The target is tubulin-specific chaperone C, one of the cofactors that help assemble the tubulin heterodimer. The site is a face of β-strands and their adjoining loops, largely polar and charged, with a few hydrophobic side chains among them. The binder is an 84-residue miniprotein.

Target sequence: GPGPPLCGFRGAEGQVLELGPDELRQQDVVLAELCSCRVLLRGNPNTLRVSGCRNCTVLCGPVSTSVMVDGCHGCTLALACQQLRTHATRDTQLYTAVVSRTILEGCASIRLAPYSWTYPGIEADFEASGLDLQHCHCDLVDDFNWLVPDQPSPNWSIIRKDEQVTCWD

Starting binder sequence: MLYEMVFLDVKGKTEKEIEELTRKVTEAFLKENGAKEVSLKKLFPDDPKLFEVKLIDEDGNEKKGFAYRGIAGKNTHLLKIDIL

Modelled complex:
């Protein structure tokens, strides 16, 4: 229904989609139902929601608060944020810098690596975000479907260094 | 720096009642651990499971974090409290 305009993209297929700092500054961004898209968000949103996306690459500048990934399959996401929640998502690679512990719920075949995306102006975006990079992690995970102490979850793993993407052009 | 997981008994409760329980348990835990003022705000308006938490600690410093509720069983949810 009608409401305030949403920042983001919905329903696109096979496209390269971009937003810059002016569109993103402290906005709540939604990416929904994208298929085979490459999404470049060069800026500092307040929140990011990625829902129902398949076979997409999403590269996002630092998010001031939270990212929610829901119902995604076959995606590669570069995300920096305070809190990351991944729900009902599978076969997906997450390159992250997260201050809190990453939440997984209903997930399988999740592969994690450090956040490595860069673009001109990213340093100013990190400063504006308030993220404490000295306390960011990619491998501190709470898997709500694996509550076994001292045993690693079978639902996620670390991407081997020689398999990690380091040039995102 | 506080990190805690708390089991919530949700048997027979509506979503509104579970949300109120989440607020009460989060606030009580943080006050027991020294917080003077605690507020919870939905981070996404349509998501009843995730709250941004702001508090004033014993020393008067502002702190923030998150409270997240996940399903752990038929009548049990798990509440994660993470103060950054």
């Amino acid at each position: 229904g009608p409401g305030p305009p949403l920042c983001g993209f919905r329903g696109a297929e096979g496209q390269v989609l971009e937003l810059g700092p002016d569109e993103l500054r402290q906005q709540d961004v939604v990416l929904a139902e994208l298929c085979s898209c490459r999404v470049l968000l060069r800026g500092n949103p307040n929140t990011l929601r990625v829902s129902g996306c398949r076979n997409c690459t999403v590269l996002c500048g630092p998010v001031s608060t939270s990212v929610m990934v829901d119902g995604c399959h076959g995606c590669t996401l570069a995300l920096a944020c305070q809190q990351l929640r991944t729900h009902a998502t599978r076969d997906t690679q997450l390159y992250t810098a997260v201050v809190s512990r990453t939440i997984l719920e209903g997930c399988a075949s999740i592969r994690l690596a450090p956040y490595s995306w860069t673009y001109p102006g990213i340093e100013a975006d990190f400063e504006a975000s308030g993220l404490d990079l000295q306390h960011c992690h990619c491998d501190l995970v709470d898997d709500f479907n694996w509550l076994v102490p001292d045993q690693p979850s079978p639902n996620w793993s670390i991407i081997r260094k020689d398999e990690q993407v380091t040039c995102w052009d | 720096m506080l990190y805690e997981m708390v089991f919530l008994d949700v048997k027979g409760k509506t979503e509104k009642e579970i949300e109120e329980l989440t607020r009460k348990v989060t606030e009580a835990f943080l006050k027991e651990n020294g917080a003077k003022e605690v507020s919870l705000k939905k981070l996404f308006p349509d998501d009843p499971k995730l709250f941004e938490v702001k508090l004033i600690d014993e020393d008067g410093n502002e702190k923030k974090g998150f409270a997240y509720r996940g399903i752990a069983g038929k009548n049990t949810h798990l509440l994660k409290i993470d103060i950054l």

All structures and effects described here are computed, and none has been measured.

At the outset, the binder's fourth strand lays F66 against target Q82 and Q83, and Y68 against target R85, I103 and F144. A binder loop sets F44 on target T47 and M68, while its D46 and D47 form salt bridges with target R49 and R85, respectively. The binder's first and fifth strands cover the region around target R101 and D142. All mutations are in the binder, and the parent sequence is always the best design so far.

With F66Q/Y68D, the mutant is predicted to roughly match the parent sequence as a binder. Binder Q66 gives up the phenylalanine's contact with target Q82 but hydrogen-bonds to target S66 and Q83. Binder D68 forms a salt bridge with target R85, while losing the tyrosine's reach to target E105 and F144. The new polar interactions may simply offset what is lost, and the parent sequence stays.

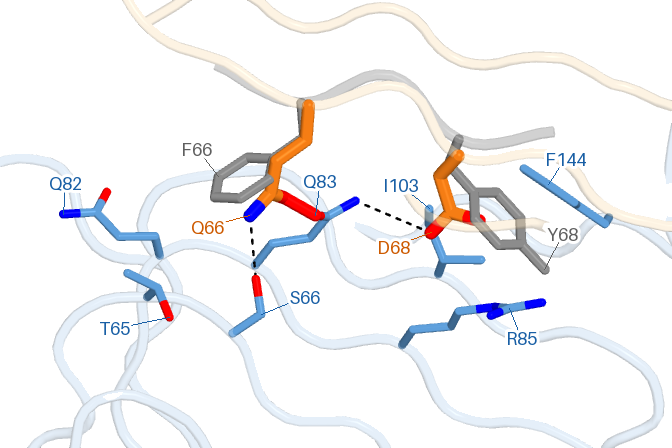
F66Q/Y68D, with old side chains in gray, new ones in orange and target residues, including Q82, Q83, R85 and I103, in blue. The close-ups each come from a single predicted structure, whose polar contacts are dashed; the text goes by what most predictions agree on, which may be fewer bonds.

With K80Q, predicted affinity for the target increases sharply. On the fifth strand, the lysine makes a salt bridge with target D142 and a hydrogen bond to the backbone of target R101. The glutamine instead hydrogen-bonds to D142, stays against target I103 and adds target F144. Binder Y3, M5 and F7 also gain packing against target D142, F144 and L147, respectively. I suspect the shorter, neutral side chain lets the first strand settle closer, which more than repays the lost charge pair. K80Q is carried forward.

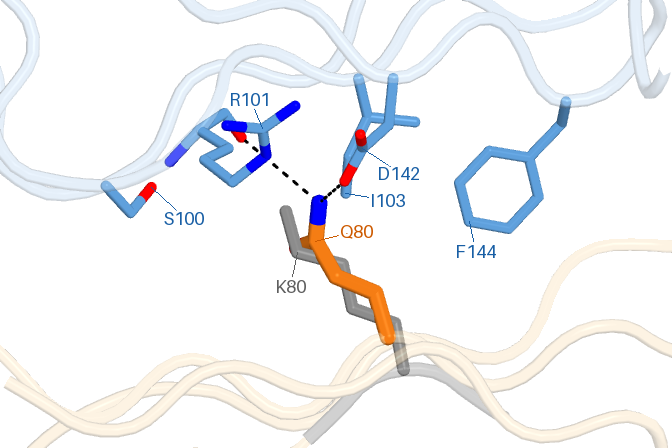
K80Q beside target R101, I103, D142 and F144.

In silico, Y68M/D82R should lower affinity greatly. The mutant cannot be placed reliably on the target, so we have only the old contacts to go on. Methionine cannot supply the hydroxyl that binder Y68 offers target E105. Binder D82 hydrogen-bonds to the backbone of target R101, and replacing it with arginine could bring like charges together. Either change might be responsible, and neither is kept.

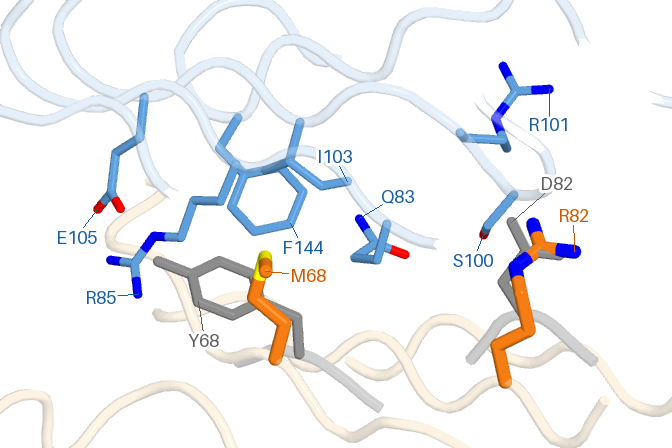
Y68M/D82R with target R85, S100, R101, I103, E105 and F144.

If I had to sum up the prediction for I71Q in a word, it would be neutral. This fourth-strand residue hydrogen-bonds to target E105 through its backbone, which glutamine does just as isoleucine does. That probably explains the indifference to the side chain, and the parent sequence is unchanged.

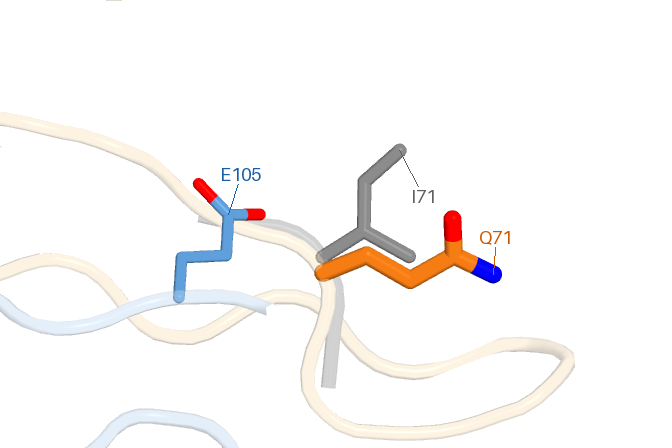
I71Q next to target E105.

All told, the G70R mutant is expected to bind far more weakly. The glycine, also on the fourth strand, only grazes target E105 and F144, and with arginine no dependable complex emerges. One might imagine a salt bridge to E105, but my reading is that there is too little room for a long side chain, or that the backbone needs glycine. Binder G70 stays.

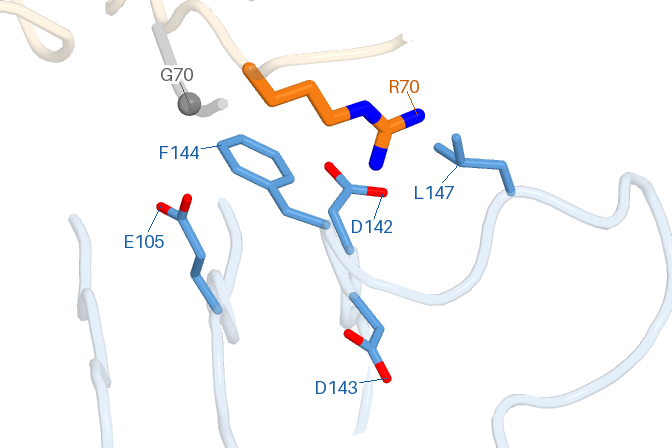
G70R near target E105, D142, F144 and L147.

When introduced into this binder, F44W/A72V improves predicted binding. In the parent sequence, binder F44 now rests on target T47, R49 and S66. The larger indole keeps these, extends to target M68 and hydrogen-bonds to T47, which a phenyl ring cannot do. On the fourth strand, the alanine scarcely reaches target L147, whereas valine sits against both F144 and L147. Both mutations plausibly bury more surface, so I cannot divide the credit, and both join the parent sequence.

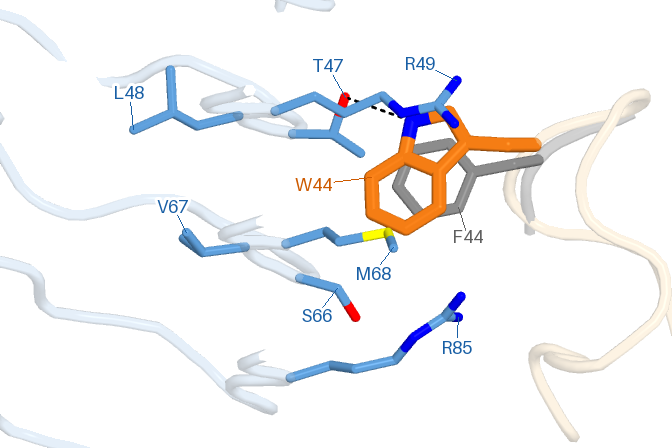
F44W against target T47, R49, S66 and M68.

If W44H/F66N is made, the parent sequence is predicted to remain much the better binder. No trustworthy binding geometry is found for the mutant. Both replacements are smaller and more polar, and presumably cannot cover the tryptophan's patch or the surface of target T65, Q82 and Q83 under binder F66. The pair is dropped.

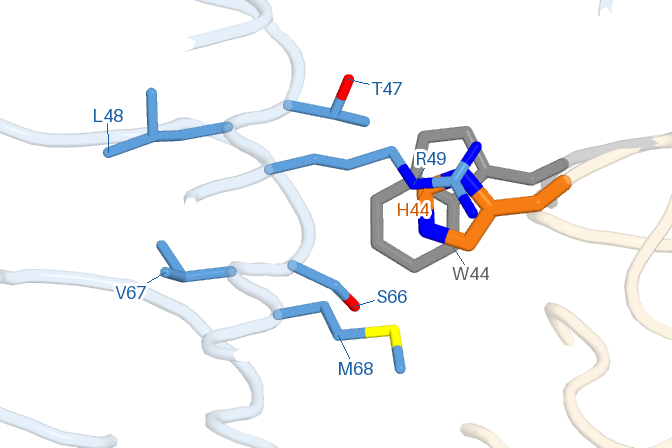
W44H, superimposed on the pose of the parent sequence, with target T47, R49, S66 and M68.

With W44F/L50F, affinity is expected to fall steeply. Phenylalanine at binder position 44 loses the hydrogen bond to target T47 and the contact with target S66. On the third strand, binder F50 spreads beyond the leucine's partner, target Q83, onto S66 and R85, but binder L43 and M5 lose packing elsewhere. Extra bulk at position 50 may shift the binder, although its effect is confounded with the loss of tryptophan. Neither mutation is retained.

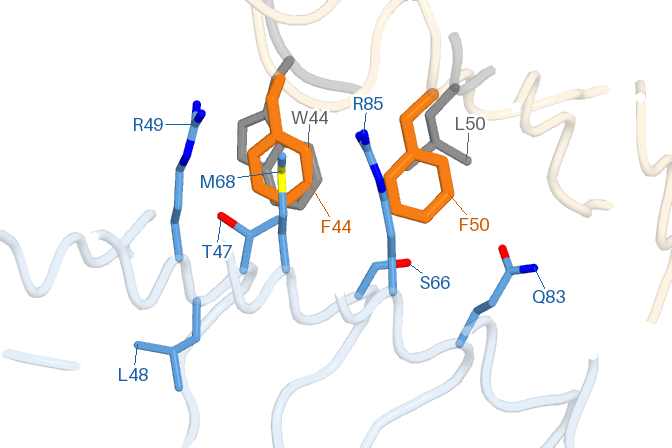
W44F/L50F with target T47, R49, S66, M68, Q83 and R85.

In silico, Y68W should reduce affinity substantially. The tyrosine hydrogen-bonds to target E105 and lies against target F144. Tryptophan keeps target R85 and I103 but trades those other partners for target Q83, and binder M5, L43 and L50 each lose packing. The tyrosine's shape and hydroxyl position seem to matter more than aromatic area, and it remains in place.

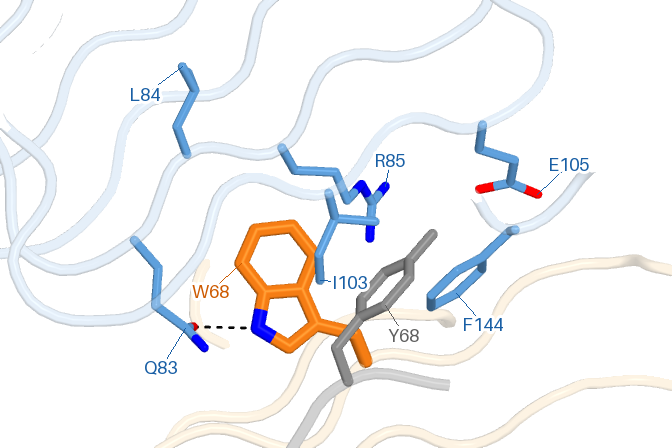
Y68W among target Q83, R85, I103, E105 and F144.

Summed up briefly, W44N/D46Q is predicted to be much worse. The mutant has no reliable placement on the target. Asparagine lacks the broad face of the indole, and glutamine lacks the charge that pairs binder D46 with target R49. The loop probably loses packing and electrostatic attraction together, and the parent sequence stands.

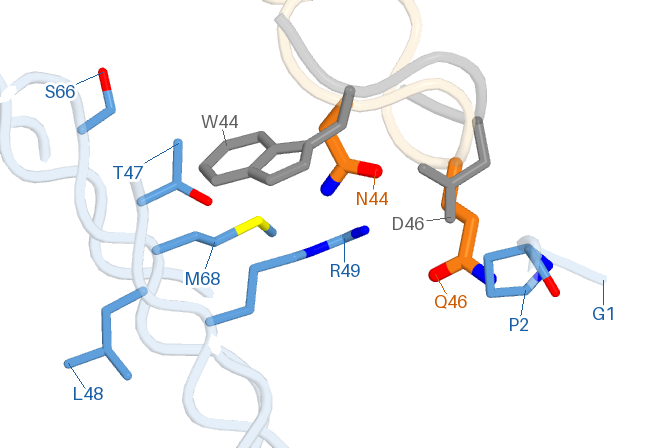
W44N/D46Q, overlaid on the pose of the parent sequence, with target P2, T47, R49 and M68.

All told, the L43V/I71Q mutant is modelled as binding more strongly. In the loop, the leucine touches target T47 and T65, while valine keeps only T65, and neighbouring binder W44 gains target V67. Binder Q71 now merely brushes target E105, and binder K49 loses its salt bridge to that residue. Since I71Q alone is neutral in an earlier background, I lean toward the smaller valine helping the tryptophan settle, though L43V is never tested by itself. Both mutations are carried forward.

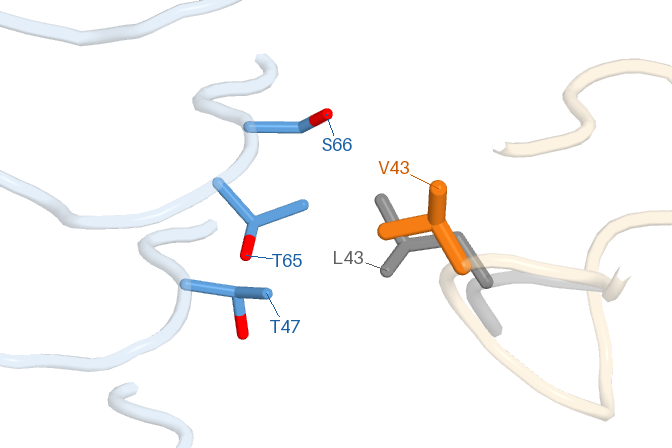
L43V beside target T47, T65 and S66.

Introduced into this new parent sequence, V43N/Y68N severely impairs predicted binding. Binder N43 exchanges packing against target T65 for a hydrogen bond to target S66, and binder W44 loses its bond to target T47. Binder N68 still hydrogen-bonds to target R85 but falls short of target E105 and F144. These small amides apparently do not repay the lost interactions, and the mutant is set aside.

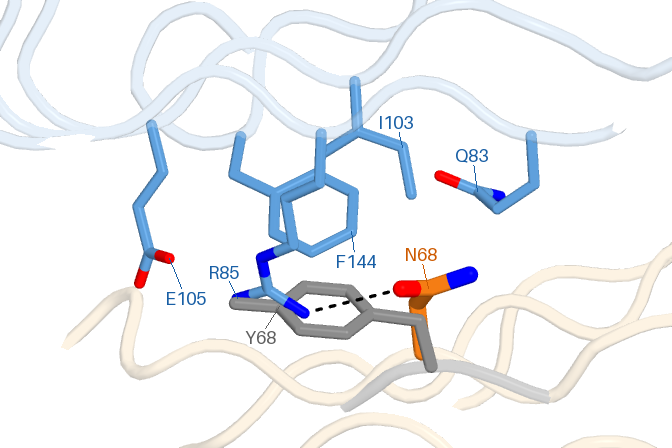
Y68N with target R85, I103, E105 and F144.

If M5E/W44M goes ahead, the parent sequence is expected to be the better binder by a wide margin. On the first strand, binder M5 lies against target D142 and F144, whereas glutamate puts a negative charge beside that aspartate. Methionine at binder position 44 only skims the patch that tryptophan covers. Repulsion and lost packing may both contribute, and neither mutation is kept.

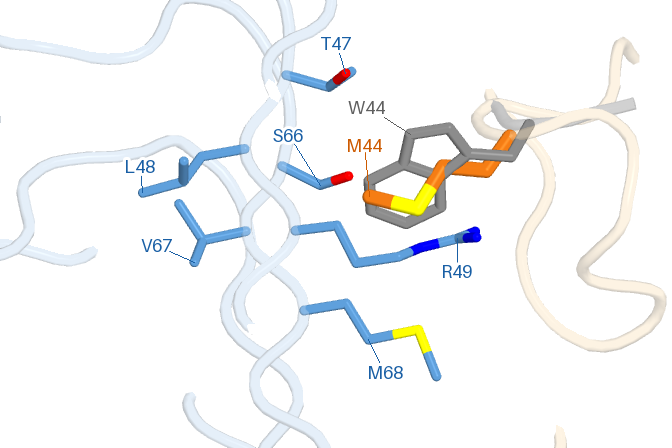
W44M over target T47, R49, S66, V67 and M68.

In the case of R69A/Q80F, computed affinity decreases markedly. Binder R69 has only a glancing contact with target F144, and alanine makes no lasting contact. Binder F80 leans on target R101 and I103 but cannot keep the glutamine's hydrogen bond to target D142, and binder Y3, M5 and V43 lose packing. The ring may wedge the surfaces apart, though a structural role for the arginine cannot be excluded. The parent sequence is retained.

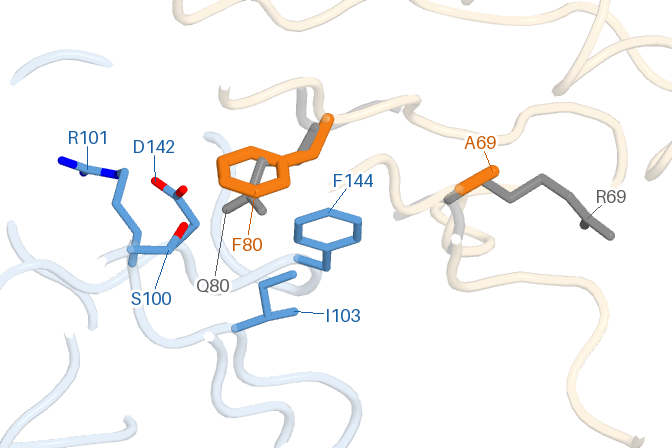
R69A/Q80F near target R101, I103, D142 and F144.

In silico, Y3F/G70P should weaken binding considerably. Without its hydroxyl, binder residue 3 still rests on target R101 but no longer hydrogen-bonds to it or to target D142. Proline gains contact with target F144, yet binder M5 and F7 lose their packing. Proline may distort the fourth strand while the missing hydroxyl loosens the first, and both mutations are discarded.

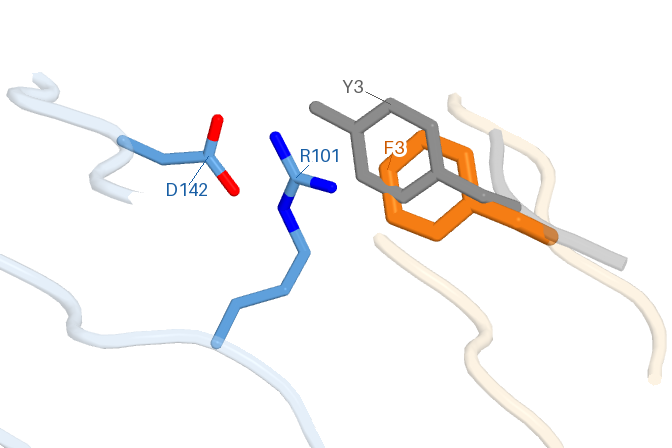
Y3F beside target R101 and D142.

In a word, the prediction for E52Q is neutral. Glutamate and glutamine at this third-strand position both make only marginal contact with target T65, so the charge appears to matter little. The parent sequence stays as it is.

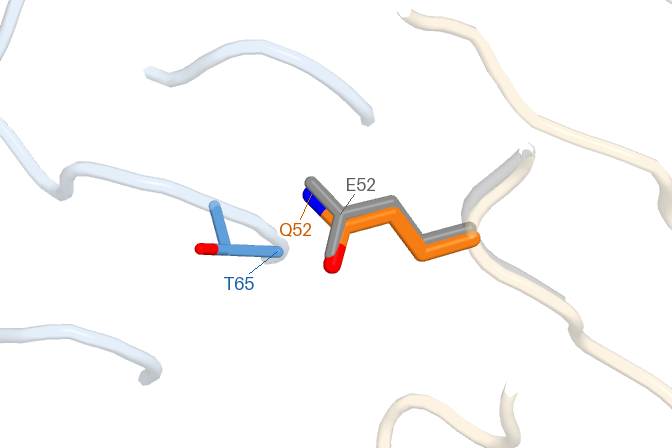
E52Q next to target T65.

The best design overall is L43V/F44W/I71Q/A72V/K80Q. It is predicted to bind far better than the starting design, and its interface is modelled with confidence.

Final binder sequence: MLYEMVFLDVKGKTEKEIEELTRKVTEAFLKENGAKEVSLKKVWPDDPKLFEVKLIDEDGNEKKGFAYRGQVGKNTHLLQIDIL

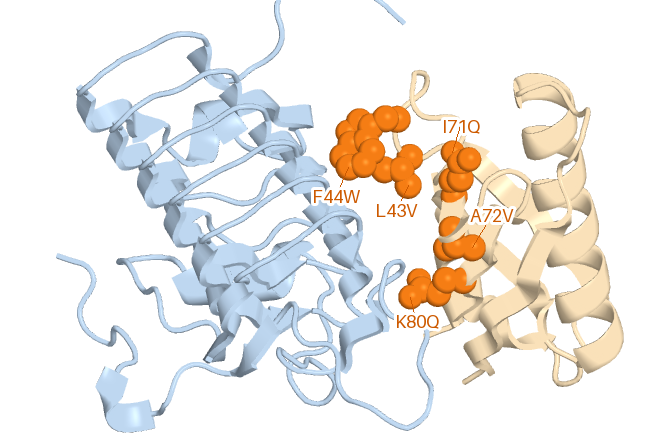
The final complex, with the target in pale blue, the binder in pale orange and the side chains of L43V/F44W/I71Q/A72V/K80Q as orange spheres.

For this target, the predictions favor side chains that combine packing with a well-placed hydrogen bond. In the binder, that means tryptophan at 44 over target T47 and M68, tyrosine at 68 spanning target R85, E105 and F144, glutamine at 80 facing target D142, and probably tyrosine at 3 beside target R101. Hydrophobic binder residues at 5, 7, 72 and 78 cover target F144 and L147. The favored design also has a compact valine at 43, a phenylalanine at 66, an aspartate at 82 bonded to target S100 and R101, and aspartates at 46 and 47 paired with target R49 and R85.

The clearest things to avoid in the binder are arginine at 70, tryptophan at 68 and lysine at 80. Paired mutations also argue, less directly, against shrinking W44, putting an acid at 5 next to target D142, placing proline at 70, or adding bulk at 50, 80 or 82. A new local contact seldom helps predicted binding when several others around it come loose.